# A minibinder against *Methanobrevibacter* glutaredoxin

The target was glutaredoxin from *Methanobrevibacter* sp.

Target sequence: MLKLYSTECPACKMVVKVLEDNNIEFEKITDEDEVLALANRYEIDNVPFAITSDGVVLASSVDIIEFAKKETK

Starting binder: SLSVAEKQEQVLEELKNATDMTFDAAFGKFVDLYEAGDADLEFMRRTFNVLKANLARLAKQGKTGSRLFSDLKDAIAIVGYDIDKAEAAQ

Backbone model:
Amino acid sequence: MLKLYSTECPACKMVVKVLEDNNIEFEKITDEDEVLALANRYEIDNVPFAITSDGVVLASSVDIIEFAKKETK
Amino acid sequence: SLSVAEKQEQVLEELKNATDMTFDAAFGKFVDLYEAGDADLEFMRRTFNVLKANLARLAKQGKTGSRLFSDLKDAIAIVGYDIDKAEAAQ
Repeated sequence: MLKLYSTECPACKMVVKVLEDNNIEFEKITDEDEVLALANRYEIDNVPFAITSDGVVLASSVDIIEFAKKETK
Repeated sequence: SLSVAEKQEQVLEELKNATDMTFDAAFGKFVDLYEAGDADLEFMRRTFNVLKANLARLAKQGKTGSRLFSDLKDAIAIVGYDIDKAEAAQ
């Protein structure tokens, strides 16, 4: 299950819509401390970002969308 | 109340005429339509160019480091993805 690290930002809202439209199962994580800790660990500048169940880091909206595109059937 | 088509025209007009003081609100209305599923292919094509014009305006103002600039860049990429996906299905 994909873990999406998100706030209520415009890009976050749009990425959620893309994931839902492509029937991608995900857990949305909004805890500020957890989001900041992981963003700092992976040197990510912005939300949204995501981590796949296999541990792959999707560091940007573009990376998440490309992941959704590959998972779409 | 306004129809989806009327909301779309309002948002397009507000984005086209956006100033530094009004763009954030206009962009928020665009995101609301997108989230609601009210942004069809034609609306996305029309807004794509308008969003890019606003990004260029912010860049000319030296605001490339702002959160708004980053959010707008992401929105443009997402709209482009949706356009590409829809056109590949034709």

All structures and binding effects here were computed rather than measured, and may be mistaken.

## Helices 2 and 4 of the binder

On this prediction, p.Glu35Lys/p.Tyr81Ser would make binding much weaker. Glu35 had rested against target Lys13, and Tyr81 against target Val18, Ile65 and Lys69. The candidate could not be placed reliably, so charge repulsion at 35 and the loss of the ring at 81 remained only possible causes.

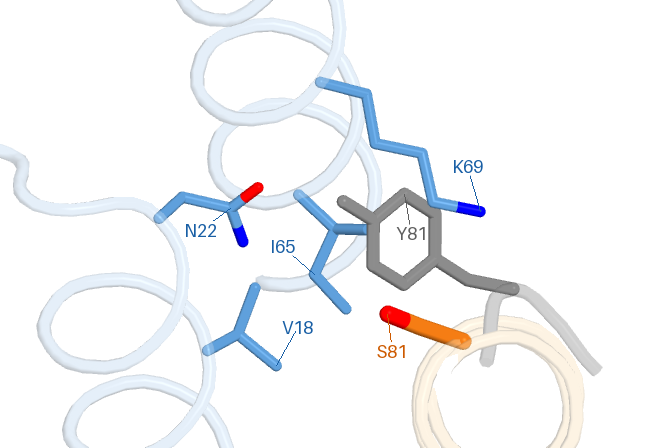
The p.Tyr81Ser edit by target Val18, Asn22, Ile65 and Lys69, with the old side chain gray, the new one orange and the target's residues blue. The close-ups each come from a single predicted structure, whose polar contacts are dashed; a bond that most other predictions lack is treated as absent in the text.

Predicted binding after p.Ala77Gly/p.Lys85Met was much weaker. Ala77 had grazed target Val62, and Lys85 had hydrogen-bonded to target Asn22. Methionine cannot donate that bond and glycine tends to destabilize helices, but no dependable model of the complex emerged to show either effect.

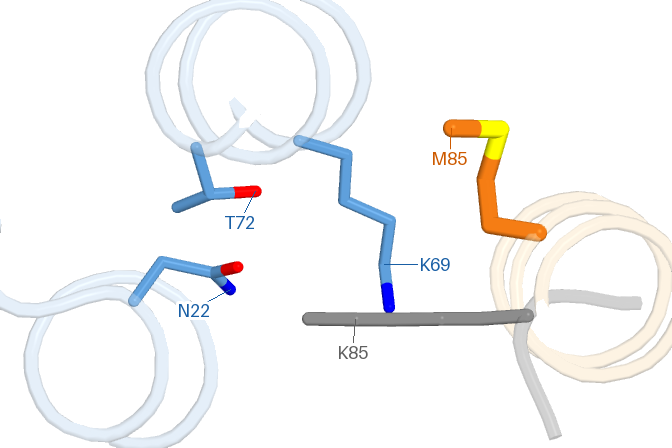
The p.Lys85Met edit by target Asn22, Lys69 and Thr72.

The pair p.Glu35Gln/p.Gly37Tyr was flagged as probably binding more loosely than the parent sequence. Gln35 still lay against target Lys13, and the loop residue Tyr37, like the glycine, only brushed target Lys17. Binder Asp32 and Asp38 gained salt bridges to these lysines, although Asp38 also approached the like-charged target Asp21. The contacts gave no clear explanation.

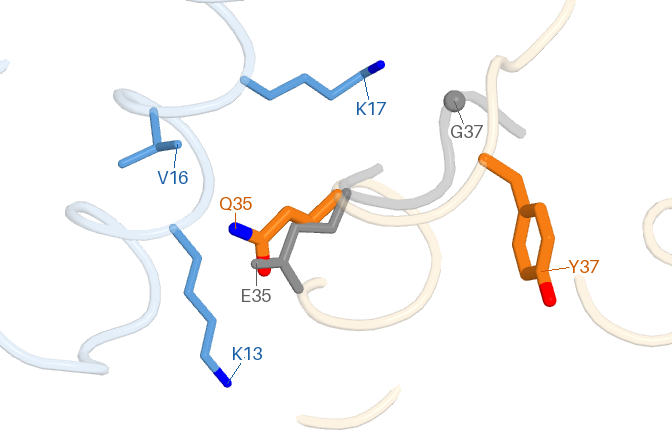
The p.Glu35Gln/p.Gly37Tyr edits by target Lys13, Val16 and Lys17.

## The face around target Met14

With p.Phe30Val on the binder, predicted affinity increased greatly, and this candidate became the parent sequence. Phe30 had packed against target Met14, whereas valine made no lasting target contact, and binder Tyr34 left target Lys17. On helix 4, however, Asp74 gained a hydrogen bond to the backbone of target Val62, and Tyr81 one to target Asp21. Removing the bulky ring may have let that helix settle better.

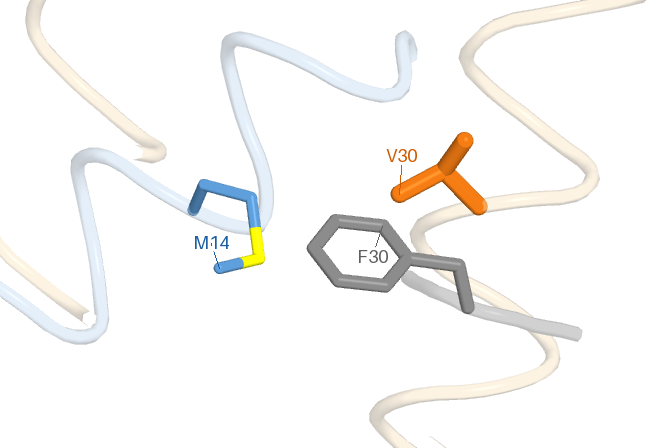
The p.Phe30Val edit by target Met14.

Within helix 2, p.Phe27Glu/p.Val31Phe strongly disfavored binding in the prediction. Glu27 kept the contact with target Pro10 and added target Ala11, but brought a charge to a nonpolar patch. Phe31 retained target Lys13 and Met14 while losing Pro10, and binder Val30 replaced Tyr34 against Met14. Either the charge or the added bulk could have been responsible.

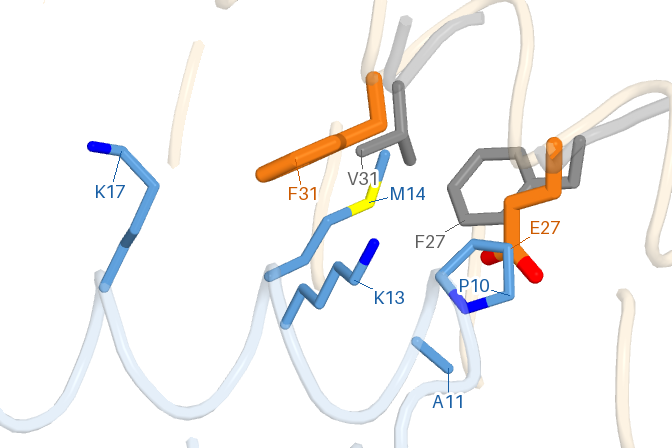
The p.Phe27Glu/p.Val31Phe edits by target Pro10, Ala11, Lys13, Met14 and Lys17.

The binder was altered by p.Gly28Tyr/p.Tyr81Ser, and its modelled grip was thereby greatly loosened. Where glycine had hardly reached target Pro10, Tyr28 packed against target Cys9, Pro10 and Lys13 and hydrogen-bonded to the backbone of target Glu8. Ser81, however, only skimmed target Val18 and Ile65 and lost the tyrosine's hydrogen bonds to target Asp21 and Asn22. Binder Asp74 also lost its bond to target Val62. These losses apparently outweighed the gains.

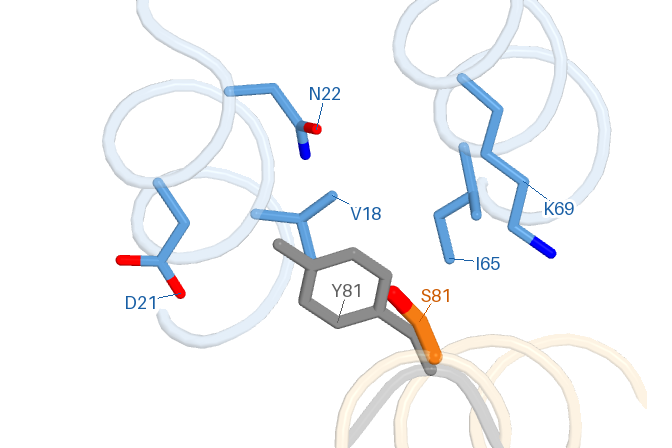
The p.Tyr81Ser edit by target Val18, Asp21, Asn22, Ile65 and Lys69.

On this prediction, p.Tyr34Glu/p.Tyr81Arg would weaken binding sharply. Charged side chains replaced rings that had covered target Met14 (Tyr34) and target Val18 and Ile65 (Tyr81), and the binder's placement became uncertain. The repeated cost of removing Tyr81 suggested that it mattered, although it was never edited alone.

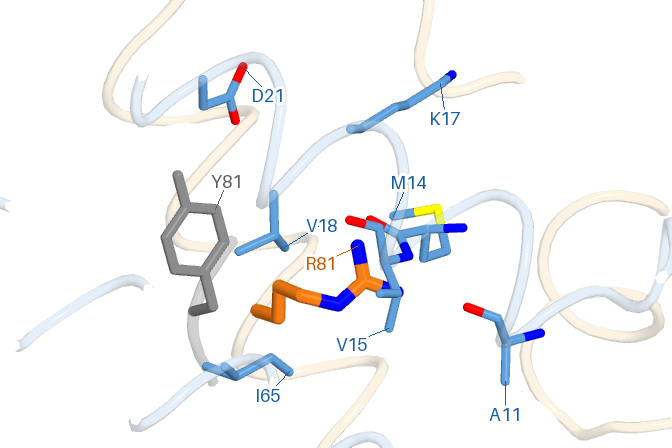
The p.Tyr81Arg edit, laid onto the earlier design's pose, by target Met14, Val18, Asp21 and Ile65.

## The region of target Asn46, Ser61 and Val62

Computed binding after p.Asp74Asn was about the same, and the parent sequence was kept. Asp74, on helix 4, had hydrogen-bonded to the backbone of target Ser61 and Val62. Asparagine lost the Val62 bond but bonded to both the backbone and side chain of Ser61, while binder Ser70 gained a bond to target Asn46. The negative charge therefore seemed dispensable.

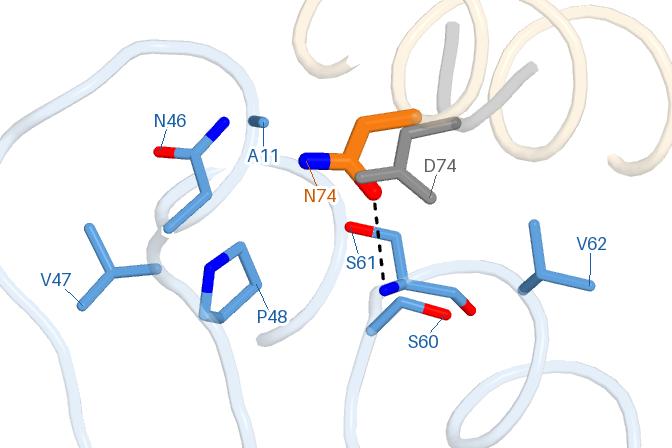
The p.Asp74Asn edit by target Asn46, Ser60, Ser61 and Val62.

The pair p.Phe27Leu/p.Ala77Pro was flagged as probably binding less tightly than the parent sequence. Leu27 extended its packing from target Pro10 to Ala11 and Met14, and Pro77 met target Val62 as alanine had. Yet binder Asp74 and Tyr81 lost their hydrogen bonds to target Val62 and Asp21, respectively. Proline may have distorted helix 4, though its effect was not isolated.

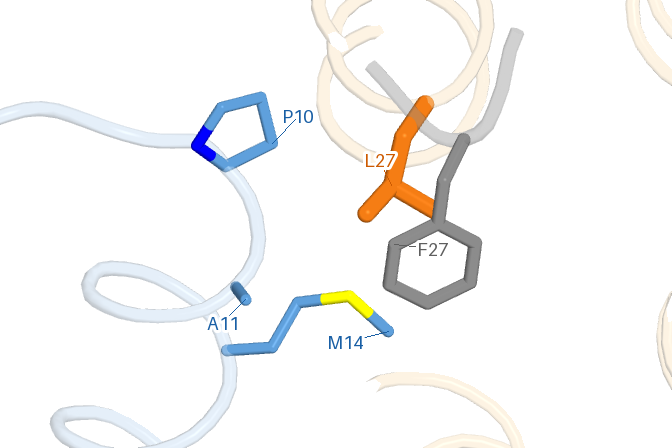
The p.Phe27Leu edit by target Pro10, Ala11 and Met14.

With p.Asp71Trp on the binder, predicted affinity roughly matched that of the parent sequence, which was retained. Tryptophan preserved the aspartate's hydrogen bond to target Asn46 and also packed against that loop residue. The position evidently tolerated bulk without benefiting from it.

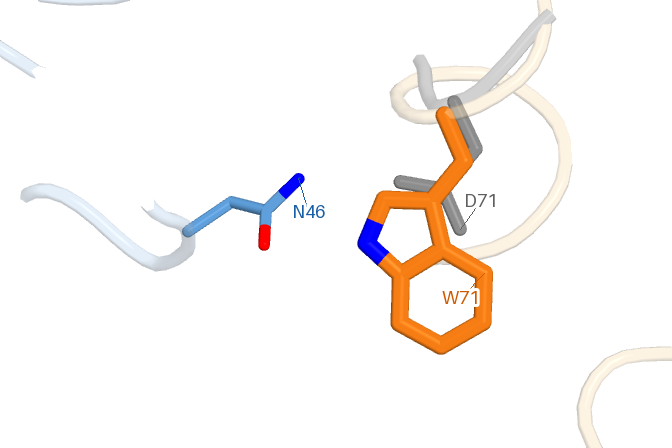
The p.Asp71Trp edit by target Asn46.

Within helix 4, p.Asp74Ser had an essentially neutral influence on predicted binding and was not adopted. Serine exchanged the bonds to the backbone of target Ser61 and Val62 for one to the Ser61 side chain, and binder Ser70 again bonded to target Asn46. A small polar residue appeared to be enough.

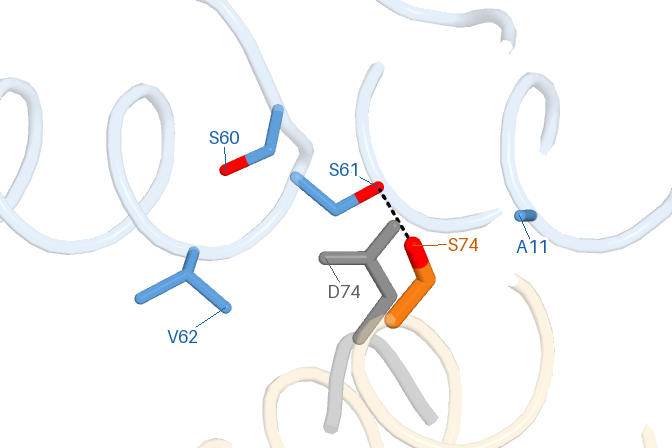
The p.Asp74Ser edit by target Ala11, Ser60, Ser61 and Val62.

## The rim and center of the interface

The binder was altered by p.Tyr34Val/p.Asp82Glu, and its predicted grip was thereby tightened; both edits entered the parent sequence. Val34 made only glancing contact with target Met14, which the tyrosine had covered. Asp82 had scarcely reached Met14, but the longer Glu82 packed against it and formed a salt bridge with target Lys17. That reach plausibly helped, despite like charges now lying close (Glu82 by target Asp21, binder Lys85 by target Lys17), but neither edit was tested alone.

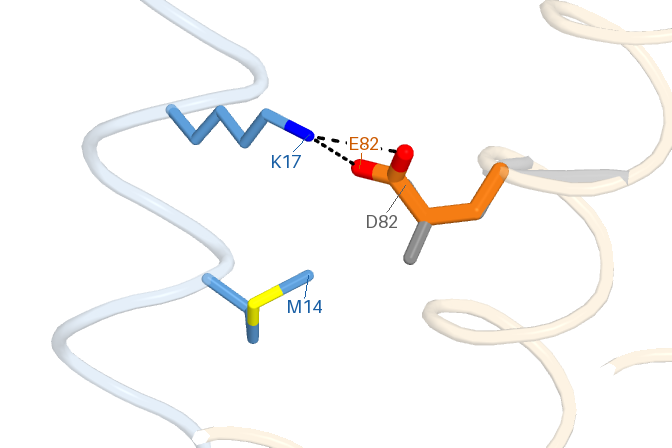
The p.Asp82Glu edit by target Met14 and Lys17.

On this prediction, p.Asp74Asn in the new background would make binding little different, and it was set aside. Asparagine again traded the bond to target Val62 for one to the side chain of target Ser61, and this time also reached the backbone of target Val47. As before, binder Ile78 shifted from target Ile65 to Val15. The changes seemed to cancel.

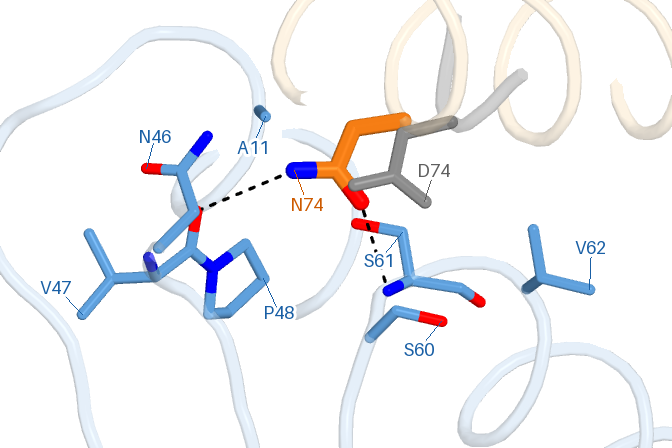
The p.Asp74Asn edit by target Asn46, Val47, Ser61 and Val62.

Predicted binding after p.Val11Ala/p.Asp24Glu was stronger, and both edits were carried forward. Binder position 11, on helix 1, had no consistent target contact with either residue. On helix 2, Glu24 packed against target Pro10, which the shorter aspartate had only grazed. The extra methylene offered a likely explanation, although an indirect effect of binder Ala11 could not be excluded.

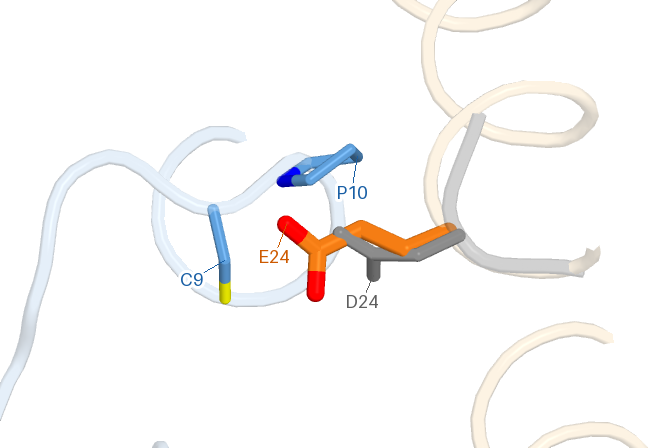
The p.Asp24Glu edit by target Cys9 and Pro10.

The edit p.Asp74Met was flagged as probably binding more loosely than the parent sequence, which was kept. Methionine lay against target Ala11 and gave up the hydrogen bonds to the backbone of target Ser61 and Val62. Binder Asp71 also lost its bond to target Asn46. Together with the asparagine and serine results, this implied that position 74 needed a polar partner for Ser61.

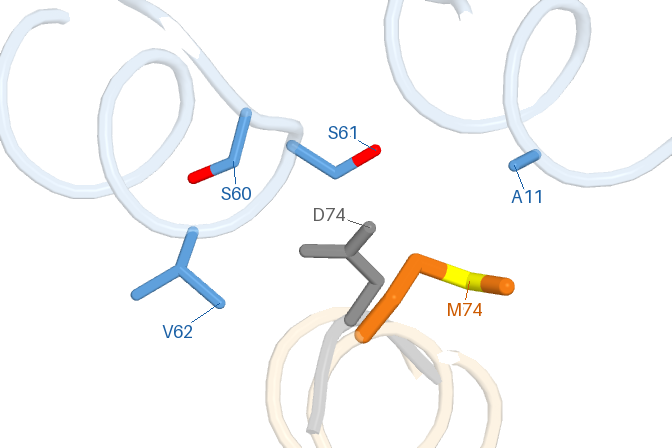
The p.Asp74Met edit by target Ala11, Ser60, Ser61 and Val62.

## Along helix 4

With p.Glu82Gln/p.Lys85Tyr on the binder, predicted affinity decreased greatly. Glu82 had formed a salt bridge with target Lys17, and Lys85 another with target Asp21; both disappeared. Gln82 hydrogen-bonded to Asp21 but left target Met14, Tyr85 merely packed against Asp21, and binder Tyr81 lost its bond to that residue. The complementary charges were apparently worth more than the repulsions that came with them.

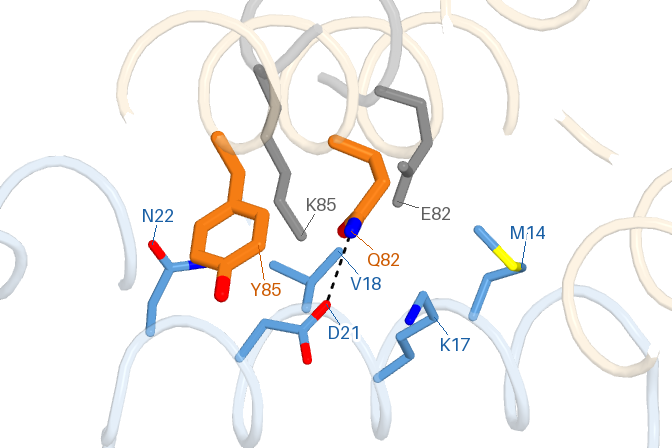
The p.Glu82Gln/p.Lys85Tyr edits by target Met14, Lys17, Val18, Asp21 and Asn22.

Within the same helix, p.Asp74Leu/p.Ala77Met strongly disfavored binding in the model. Met77 added target Ile65 to the alanine's contact with target Val62. Leu74, however, made only slight contact with target Ala11, Ser61 and Val62 and could not replace the aspartate's hydrogen bonds. Binder Arg67 and Asp71 lost their bonds to target Asn46. This agreed with a polar preference at 74, though Met77 may have contributed.

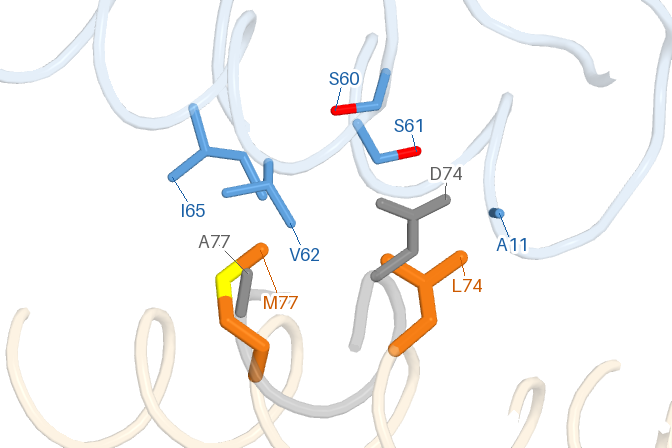
The p.Asp74Leu/p.Ala77Met edits by target Ala11, Ser60, Ser61, Val62 and Ile65.

The binder was altered by p.Ile78Phe/p.Lys85Gln, and its computed grip was thereby loosened. Ile78 had fitted among target Ala11, Met14, Ser61 and Ile65; phenylalanine kept only Met14 of these and lay against target Lys17 and Val18. Gln85 lost the salt bridge to target Asp21, and binder Phe27 and Val31 lost packing on target Pro10 and Met14, respectively. Poor fit, lost charge or both could have been the cause.

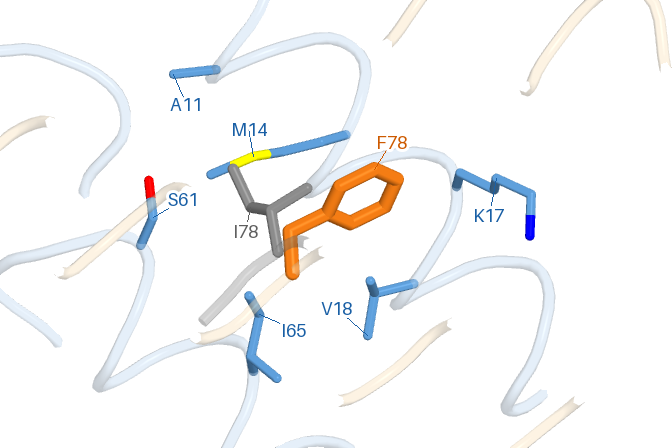
The p.Ile78Phe edit by target Ala11, Met14, Lys17, Val18, Ser61 and Ile65.

## The interface as a whole

The best design carried p.Val11Ala/p.Asp24Glu/p.Phe30Val/p.Tyr34Val/p.Asp82Glu. It was predicted to bind far better than the starting binder, with a confidently modelled interface.

Final binder: SLSVAEKQEQALEELKNATDMTFEAAFGKVVDLVEAGDADLEFMRRTFNVLKANLARLAKQGKTGSRLFSDLKDAIAIVGYEIDKAEAAQ

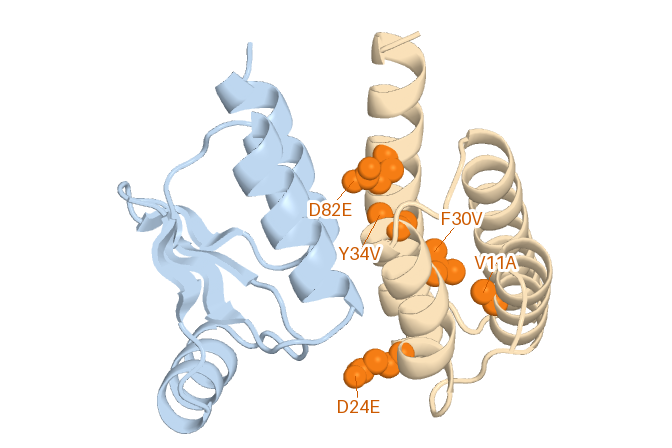
The final complex, with the target pale blue, the binder pale orange and the side chains that differ from the start shown as orange spheres.

The predictions favored a nonpolar center on the binder: Phe27 and Val31 over target Pro10, Val31 and Val34 by target Met14, Ala77 against target Val62, and Ile78 between target Met14 and Ile65. Binder Tyr81 combined packing on target Val18 and Ile65 with hydrogen bonds to target Asp21 and Asn22. The clearest single lesson was at binder position 30, where valine was strongly preferred to phenylalanine despite making less contact.

Around this center, the predictions favored polar partners. Binder position 74 accepted aspartate, asparagine or serine beside target Ser61, while binder Arg67 and Asp71 bonded to target Asn46, with tryptophan tolerated at 71. At the rim, the favored design had Glu24 reaching target Pro10, Glu82 paired with target Lys17, and Lys85 paired with target Asp21.

The predictions argued against a nonpolar side chain at binder position 74. On the less direct evidence of paired edits, they also disfavored removing Tyr81, neutralizing 82 and 85, placing a charge at 27 or aromatic bulk at 31 or 78, and putting glycine or proline at 77 in helix 4.